User: A phenylalanine sits on a strand of this target, in a site that also spans neighboring helices. The protein is a nicotinamide-nucleotide amidohydrolase family member from an Actinomycetota bacterium, and the binder is a nanobody, numbered sequentially.

Target: MTEPSVATALIDSLRQSGLKLAVAESLTGGQVAAAIVDVPGASDVFLGGVVAYATAAKTGMLGLSPALLESRGAVDADVAAEMARSCAERFATSCGVSKDRVLGLSSTGVAGPASQDGKPAGTVYVAACLGESIQVLDFHFEGDRNQVREQATQSALGLAVSLLRQL

Starting nanobody: QVQLAESGGGLVQPGGSLRLSCSASGGSGEIILMGWYRQAPGKQRELVASIIPTDFEITNYADSVKGRFTISRDNVEKRVYLEMNNLKPEDTAVYYCNARRNLRHYWGQGTQVTVSS

The predicted pose of the binder on its target:
């Protein structure tokens, strides 16, 4: 027998807690959302996601402060936190769900091979937000572009499960 | 504050094995990532392995240790292990346990690993 995936565990935990999920992705390009949707029954909890890949899209689609993005760049801990918070709020509003019941999950970083904004390839932030609780992790992953994106995806999902265990 | 206690370092011959252990105690809130860093003389501290403490053991390894080192944890006791196999002279360093709560790092005192004939 194969072990259940981290995505399956996340979906089960959200369902048991009566919570919903929204994701905001940059470097992972939709891989977090795809991993979630791979799980049968994901629609019970998954509201959707946004791939805000361009820096300007973080303002336009997620409402992040232009001043924050200008001063910190797109690959930053506070940007990751705001992406998670904003996507939770926006999907809660759009789907008619209390914002305190939506876990927001985000990823931003440099997949490579080139550096970005003075940060080397492999620099990644993932964040999770539920109500007033916000957790951010920073990583420096090794590997090629797709390996960095895969590690970021798994780490984002792992962070979400870890946050739920604190409830 | 989170407090980390390391054990298991020592002297071993090339090709040998060691197991490092680290326990975490104290502090408020949950530790969301644990891992091991190492620092060789004259070099900067570098990540060796990390683990997000879930039932699925989401792990990351430095390329230089993949296939030889395994990080694992004990969910109940907030303890992590580093199994080090096929040790090489290049693995000689002080190994530090690390814990993360949000972006805040907590460090152990370090344990010396020496790989020499």
């Amino acid at each position: 027998m194969t072990e259940p995936s981290v995505a399956t565990a996340l979906i089960d935990s959200l369902r048991q807690s009566g919570l919903k999920l929204a994701v905001a992705e940059s470097l992972t390009g939709g891989q977090v959302a795809a991993a979630i949707v791979d799980v049968p029954g994901a629609s019970d909890v998954f509201l959707g996601g946004v791939v805000a890949y361009a820096t300007a899209a973080k303002t336009g689609m997620l409402g992040l402060s232009p001043a924050l993005l200008e001063s910190r760049g797109a690959v930053d801990a506070d940007v990751a936190a705001e992406m998670a918070r904003s996507c939770a709020e926006r999907f809660a509003t759009s789907c008619g769900v209390s914002k305190d019941r939506v876990l927001g999950l985000s990823s931003t970083g440099v997949a490579g091979p080139a550096s970005q904004d003075g940060k080397p390839a492999g620099t990644v932030y993932v964040a999770a937000c539920l109500g007033e609780s916000i957790q951010v992790l920073d990583f420096h992953f090794e590997g090629d572009r797709n390996q960095v994106r895969e590690q970021a995806t798994q780490s984002a999902l792992g962070l979400a499960v870890s946050l739920l265990r604190q409830l | 504050q989170v407090q980390l206690a390391e054990s298991g370092g020592g002297l071993v011959q090339p090709g040998g094995s060691l197991r490092l252990s680290c326990s975490a105690s104290g502090g408020s809130g949950e530790i969301i990532l644990m891992g091991w860093y190492r620092q060789a003389p004259g070099k900067q501290r570098e990540l060796v392995a990390s683990i997000i403490p879930t039932d699925f053991e989401i792990t990351n390894y430095a390329d230089s240790v993949k296939g030889r080192f395994t990080i694992s944890r004990d969910n109940v006791e907030k303890r992590v292990y580093l199994e080090m196999n096929n040790l090489k002279p290049e693995d000689t360093a002080v190994y530090y346990c690390n814990a993360r709560r949000n972006l805040r790092h907590y460090w152990g005192q370090g344990t010396q690993v020496t790989v020499s004939s």

How should I read the comparisons?

Reply: All structures and binding effects here come from computation, not from experiment. Each design is compared with the reference, the best design so far. That phenylalanine is target F139, and binder L33 rests against it.

User: What does D55H do in CDR2?

Reply: It is predicted to bind much worse. D55 only grazes target R165, and the histidine design has no reliable placement. Losing a negative charge near that arginine may be the cost.

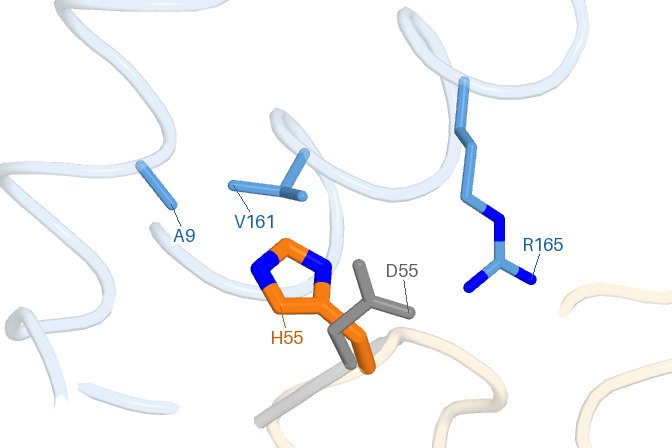
D55H near target A9, V161 and R165, with the old side chain gray, the new one orange and target residues blue. The close-ups each come from a single predicted structure, whose polar contacts are dashed; only those that persist from model to model count as bonds in the text.

User: And L103G in CDR3?

Reply: This change is expected to reduce affinity. Leucine lies against target A77, V136 and D138, while glycine, lacking a side chain, keeps no lasting contact. Binder N102 also loses its hydrogen bond to the V136 backbone, so the leucine may steady the loop.

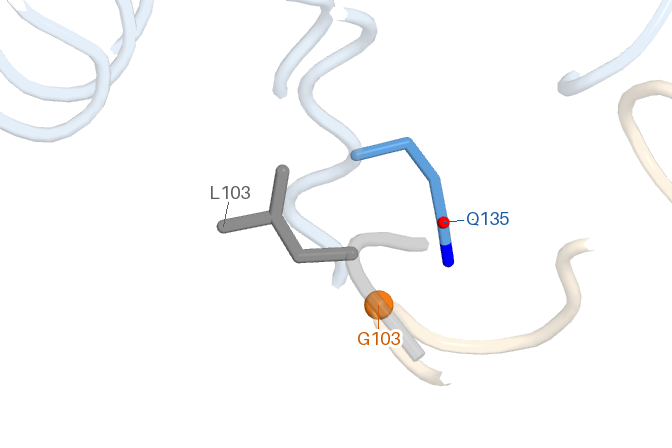
L103G near target Q135, with the old binder laid onto the new pose.

User: What about L33F in CDR1 with H105Y in CDR3?

Reply: The pair is computed to be strongly unfavorable. L33 meets target F139 and H105 brushes D138, but with both enlarged, no dependable pose emerges. Either could be responsible.

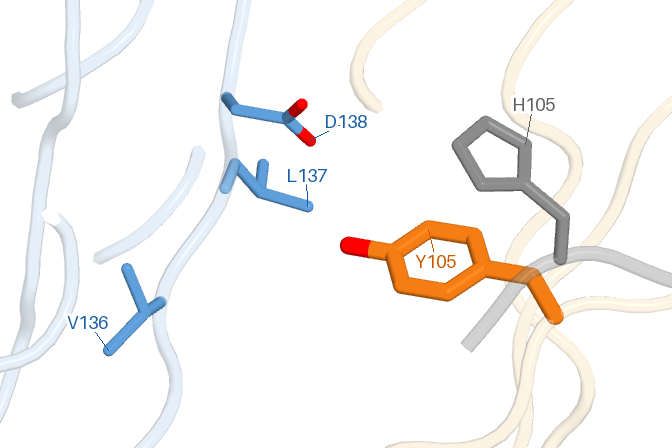
H105Y near target V136, L137 and D138, overlaid on the earlier pose.

User: How does F56W fare in CDR2?

Reply: It is expected to be a far weaker binder. F56 nestles against target P4, S5, V6 and A9, where a loop enters a helix. The tryptophan design's position is uncertain, perhaps because the double ring is too bulky.

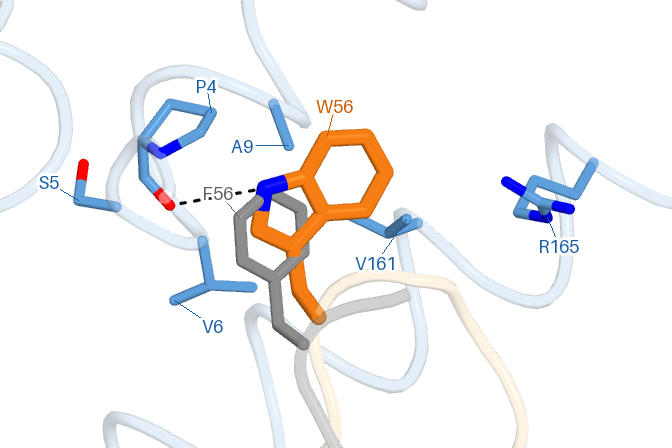
F56W beside target P4, S5, V6 and A9.

User: Suppose D55E comes with N102S in CDR3?

Reply: This design is predicted to bind better and becomes the reference. Glutamate, one carbon longer than aspartate, turns a glancing contact with target R165 into a salt bridge. Serine preserves the hydrogen bond to the V136 backbone, although contacts with target P4, V6 and A77 thin out. The bridge is a plausible cause, but neither change is tested alone.

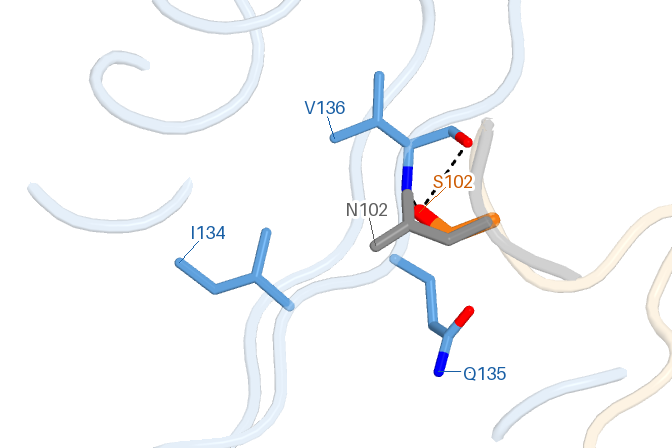
N102S beside target I134, Q135 and V136.

User: What happens with R101N in CDR3?

Reply: Binding is predicted to be worse. Neither side chain holds a steady contact, so the effect looks indirect. Binder S102 and L103 lose their hold on target V136, and framework D63 loses its backbone hydrogen bond to E142, though binder K66 now touches that residue.

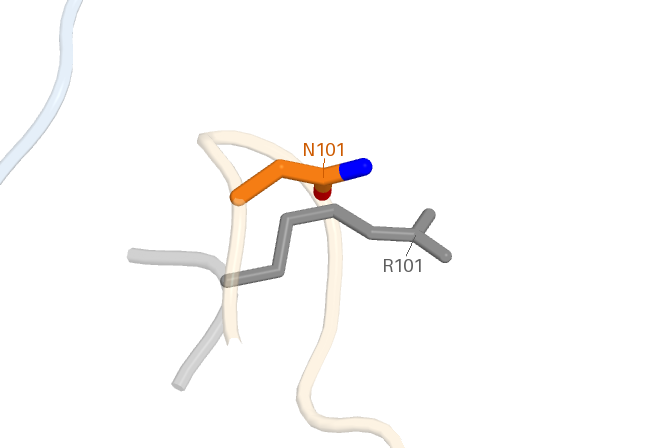
R101N, with no target residue close enough to draw.

User: And T54L with F56Y, both in CDR2?

Reply: Together they are expected to reduce affinity sharply. Leucine keeps threonine's contacts with target V161 and S162 and adds G158. The ring at 56 trades S5 and V6 for E3 and P4, retaining A9. That shift may matter, but the two effects cannot be separated.

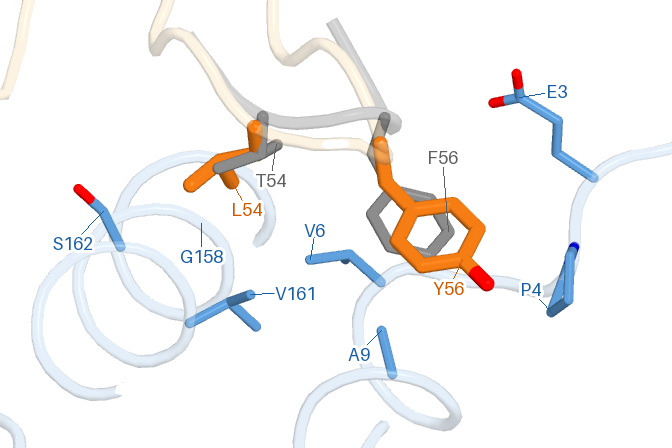
T54L and F56Y among target E3, P4, A9, G158, V161 and S162.

User: What about I52L in the same loop?

Reply: It is computed to be highly unfavorable. Isoleucine lies against target S155 and G158, whereas leucine keeps only G158. Small residues expose the helix surface here, and fitting it probably depends on exactly where the side chain branches.

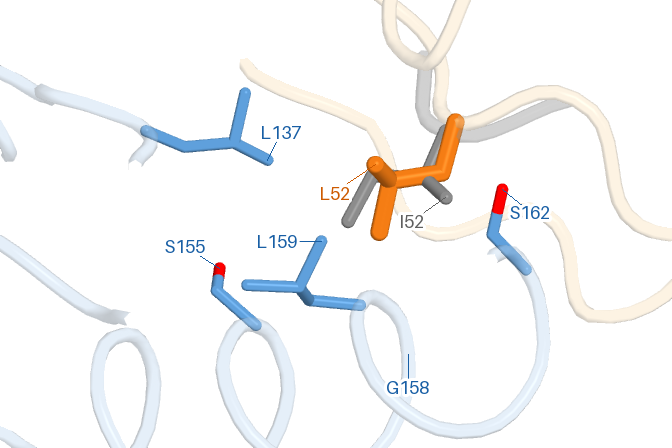
I52L near target S155, G158 and L159.

User: How do F56H and I58L do in CDR2?

Reply: The design is predicted to bind far worse. Histidine hydrogen-bonds to the target's P4 backbone and keeps S5 and V6, but leaves A9. Leucine touches Q154 as isoleucine does, while binder L33 loses target L137. The new polar bond may not repay the lost nonpolar contact.

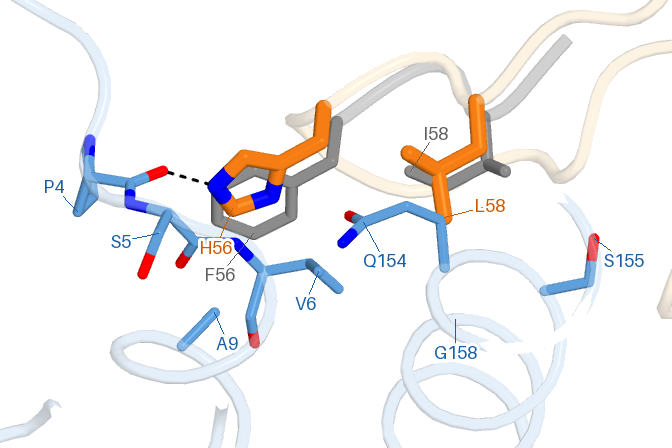
F56H and I58L near target P4, S5, V6, A9 and Q154.

User: And P53M, also in CDR2?

Reply: It is expected to enhance affinity, and joins the reference. Proline has no steady contact, and methionine only skims target S162. Elsewhere, binder L103 gains a backbone-to-backbone hydrogen bond with V136. Removing proline's constraint may let the binder settle differently.

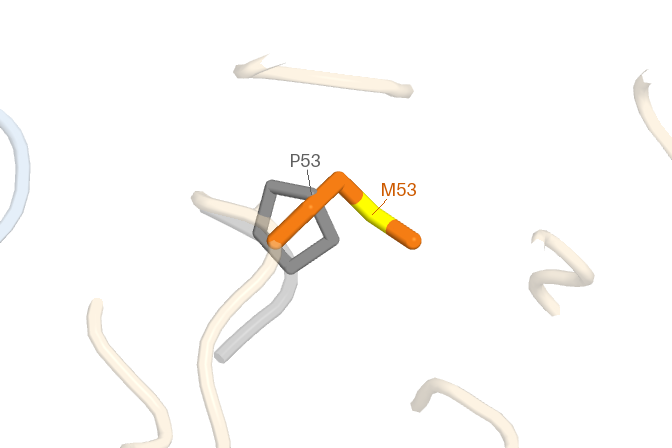
P53M, with no target residue close enough to draw.

User: What if T54M accompanies F56Y?

Reply: A much weaker binder is expected. T54 touches target V161 and S162, and F56 covers S5, V6 and A9, but their larger replacements yield no trustworthy pose. Crowding at either position is possible.

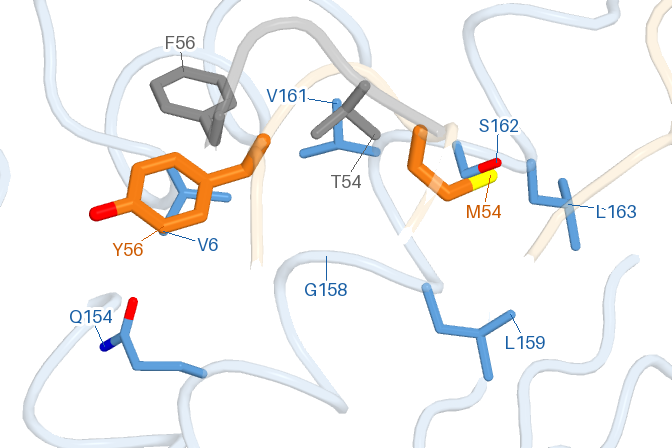
T54M and F56Y near target V6, G158, V161 and S162, overlaid on the earlier pose.

User: What about E55Y with S102A?

Reply: The combination is computed to be very unfavorable, and its pose is unresolved. Tyrosine cannot form the salt bridge to target R165, and alanine removes the hydroxyl from a residue that hydrogen-bonds with Q135 and V136. Either loss could matter.

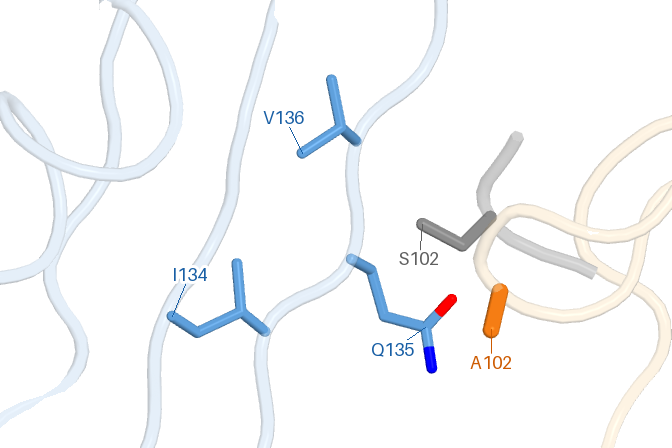
S102A beside target I134, Q135 and V136, overlaid on the earlier pose.

User: How does I52K fare?

Reply: It is predicted to bind much worse. Isoleucine's fit against target S155 and G158 gives way to an uncertain placement. A long, charged side chain probably suits this close-fitting, uncharged patch poorly.

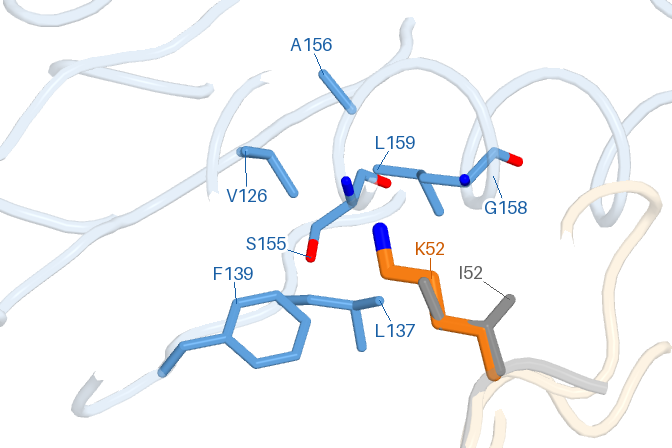
I52K near target F139, S155, G158 and L159, overlaid on the earlier pose.

User: And G29N with I31S in CDR1?

Reply: These changes are expected to reduce affinity. Both original residues hydrogen-bond through their backbones to target Q166, and S31 keeps its bond while N29 loses contact. Binder R100 and L103 also lose contacts with the target strand. Glycine's flexibility may help shape CDR1, though I31S could contribute too.

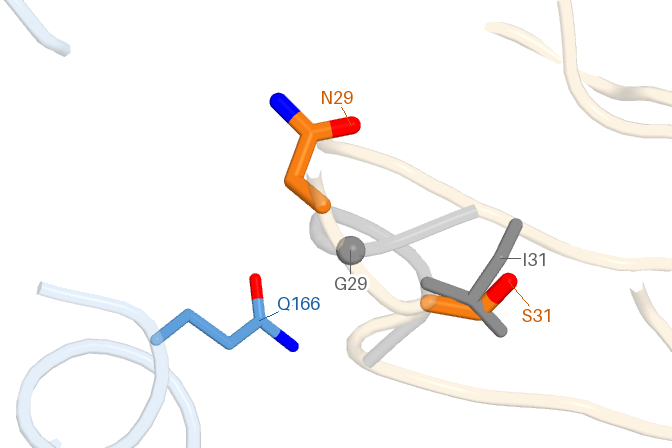
G29N and I31S near target Q166.

User: What do F56E and R101Q do?

Reply: The result is expected to be a far weaker binder, with no credible pose. Glutamate replaces the ring covering target V6 and A9 with a charge, while R101 only brushes Q135. The lost ring is the likelier cause, though it is not isolated.

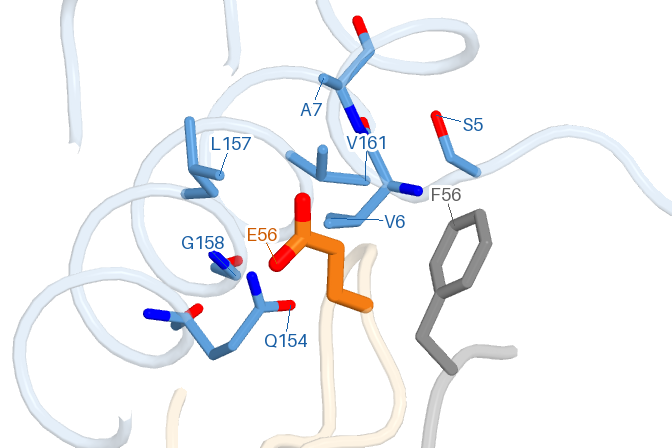
F56E near target S5, V6 and V161, overlaid on the earlier pose.

User: What about I52T with S102H?

Reply: Much worse binding is predicted, and the pose is unsettled. Threonine offers less nonpolar surface to target S155 and G158, and histidine puts a ring where small serine meets Q135 and V136. Both could disturb the fit.

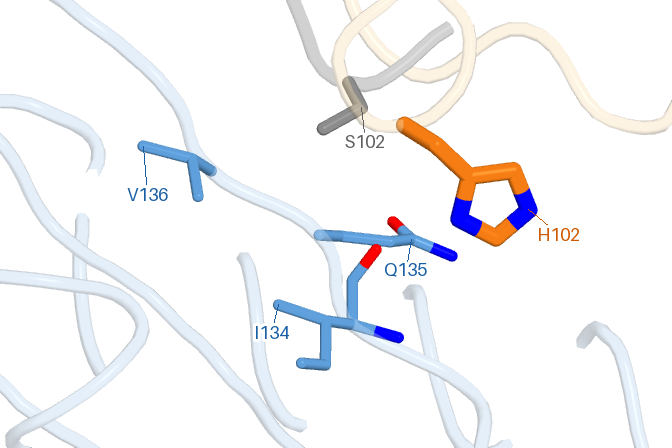
S102H beside target I134, Q135 and V136.

User: And T54L, F56Y and I58L together?

Reply: They are computed to be strongly unfavorable. The original trio touches target V161 and S162, the patch around A9, and Q154, but the variant cannot be placed reliably. Every design containing F56Y fares badly, although it never appears alone.

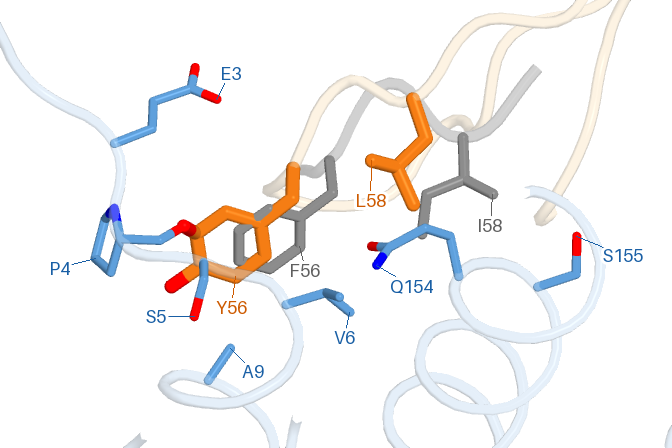
F56Y and I58L near target P4, V6, A9 and Q154.

User: How about E30P in CDR1, E57N in CDR2 and R101N?

Reply: This design is predicted to bind better and becomes the reference. Proline rests against target Q166, which glutamate only grazes, and N101 hydrogen-bonds to Q135, which arginine merely brushes. Position 57 has no steady contact either way. Binder M53 gains a backbone hydrogen bond to S162, while L103 loses D138 and its backbone bond with V136. R101N alone is unfavorable in an earlier reference, so either its effect depends on context or the other changes outweigh it.

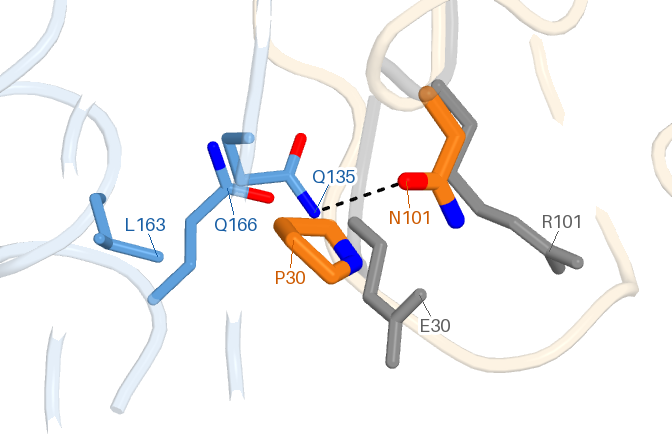
E30P and R101N near target Q135, L163 and Q166.

User: Which design is best overall?

Reply: That last one, which is predicted to bind far better than the start. It carries E30P, P53M, D55E, E57N, R101N and N102S.

Final nanobody: QVQLAESGGGLVQPGGSLRLSCSASGGSGPIILMGWYRQAPGKQRELVASIIMTEFNITNYADSVKGRFTISRDNVEKRVYLEMNNLKPEDTAVYYCNARNSLRHYWGQGTQVTVSS

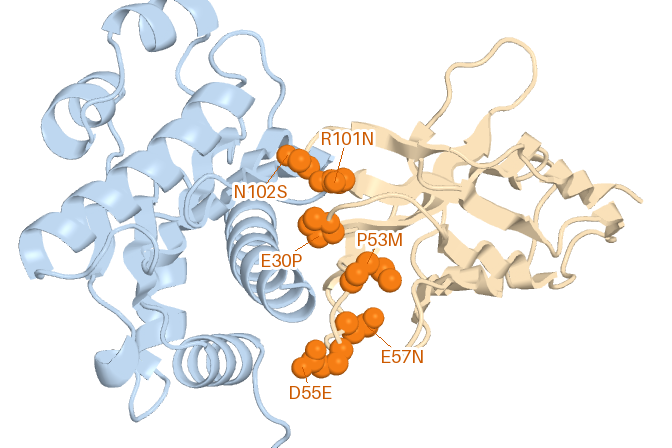
The final complex, with the target pale blue, the binder pale orange and side chains differing from the start as orange spheres.

User: What does this target want from a binder?

Reply: The predictions favor closely fitted nonpolar side chains with polar contacts around them. On the helices, that means isoleucine at binder position 52 against target S155 and G158, and phenylalanine at 56 over V6 and A9. Glutamate at 55 reaches R165, compact T54 meets V161 and S162, and methionine is preferred to proline at 53. CDR1 holds Q166 through P30 and the I31 backbone.

Along the strand, binder I32 and L33 cover target L137, with L33 also meeting F139, and binder R100 pairs with D138. The favored design has small polar residues at 101 and 102 for hydrogen bonds to Q135 and V136, and a leucine at 103 against V136 and A77.

The predictions argue against reshaping or charging position 52, swapping the ring at 56, removing the negative charge at 55, or stripping the side chain from 103. Extra bulk at 33, 54 or 102 also looks risky, though that evidence comes only from combined changes.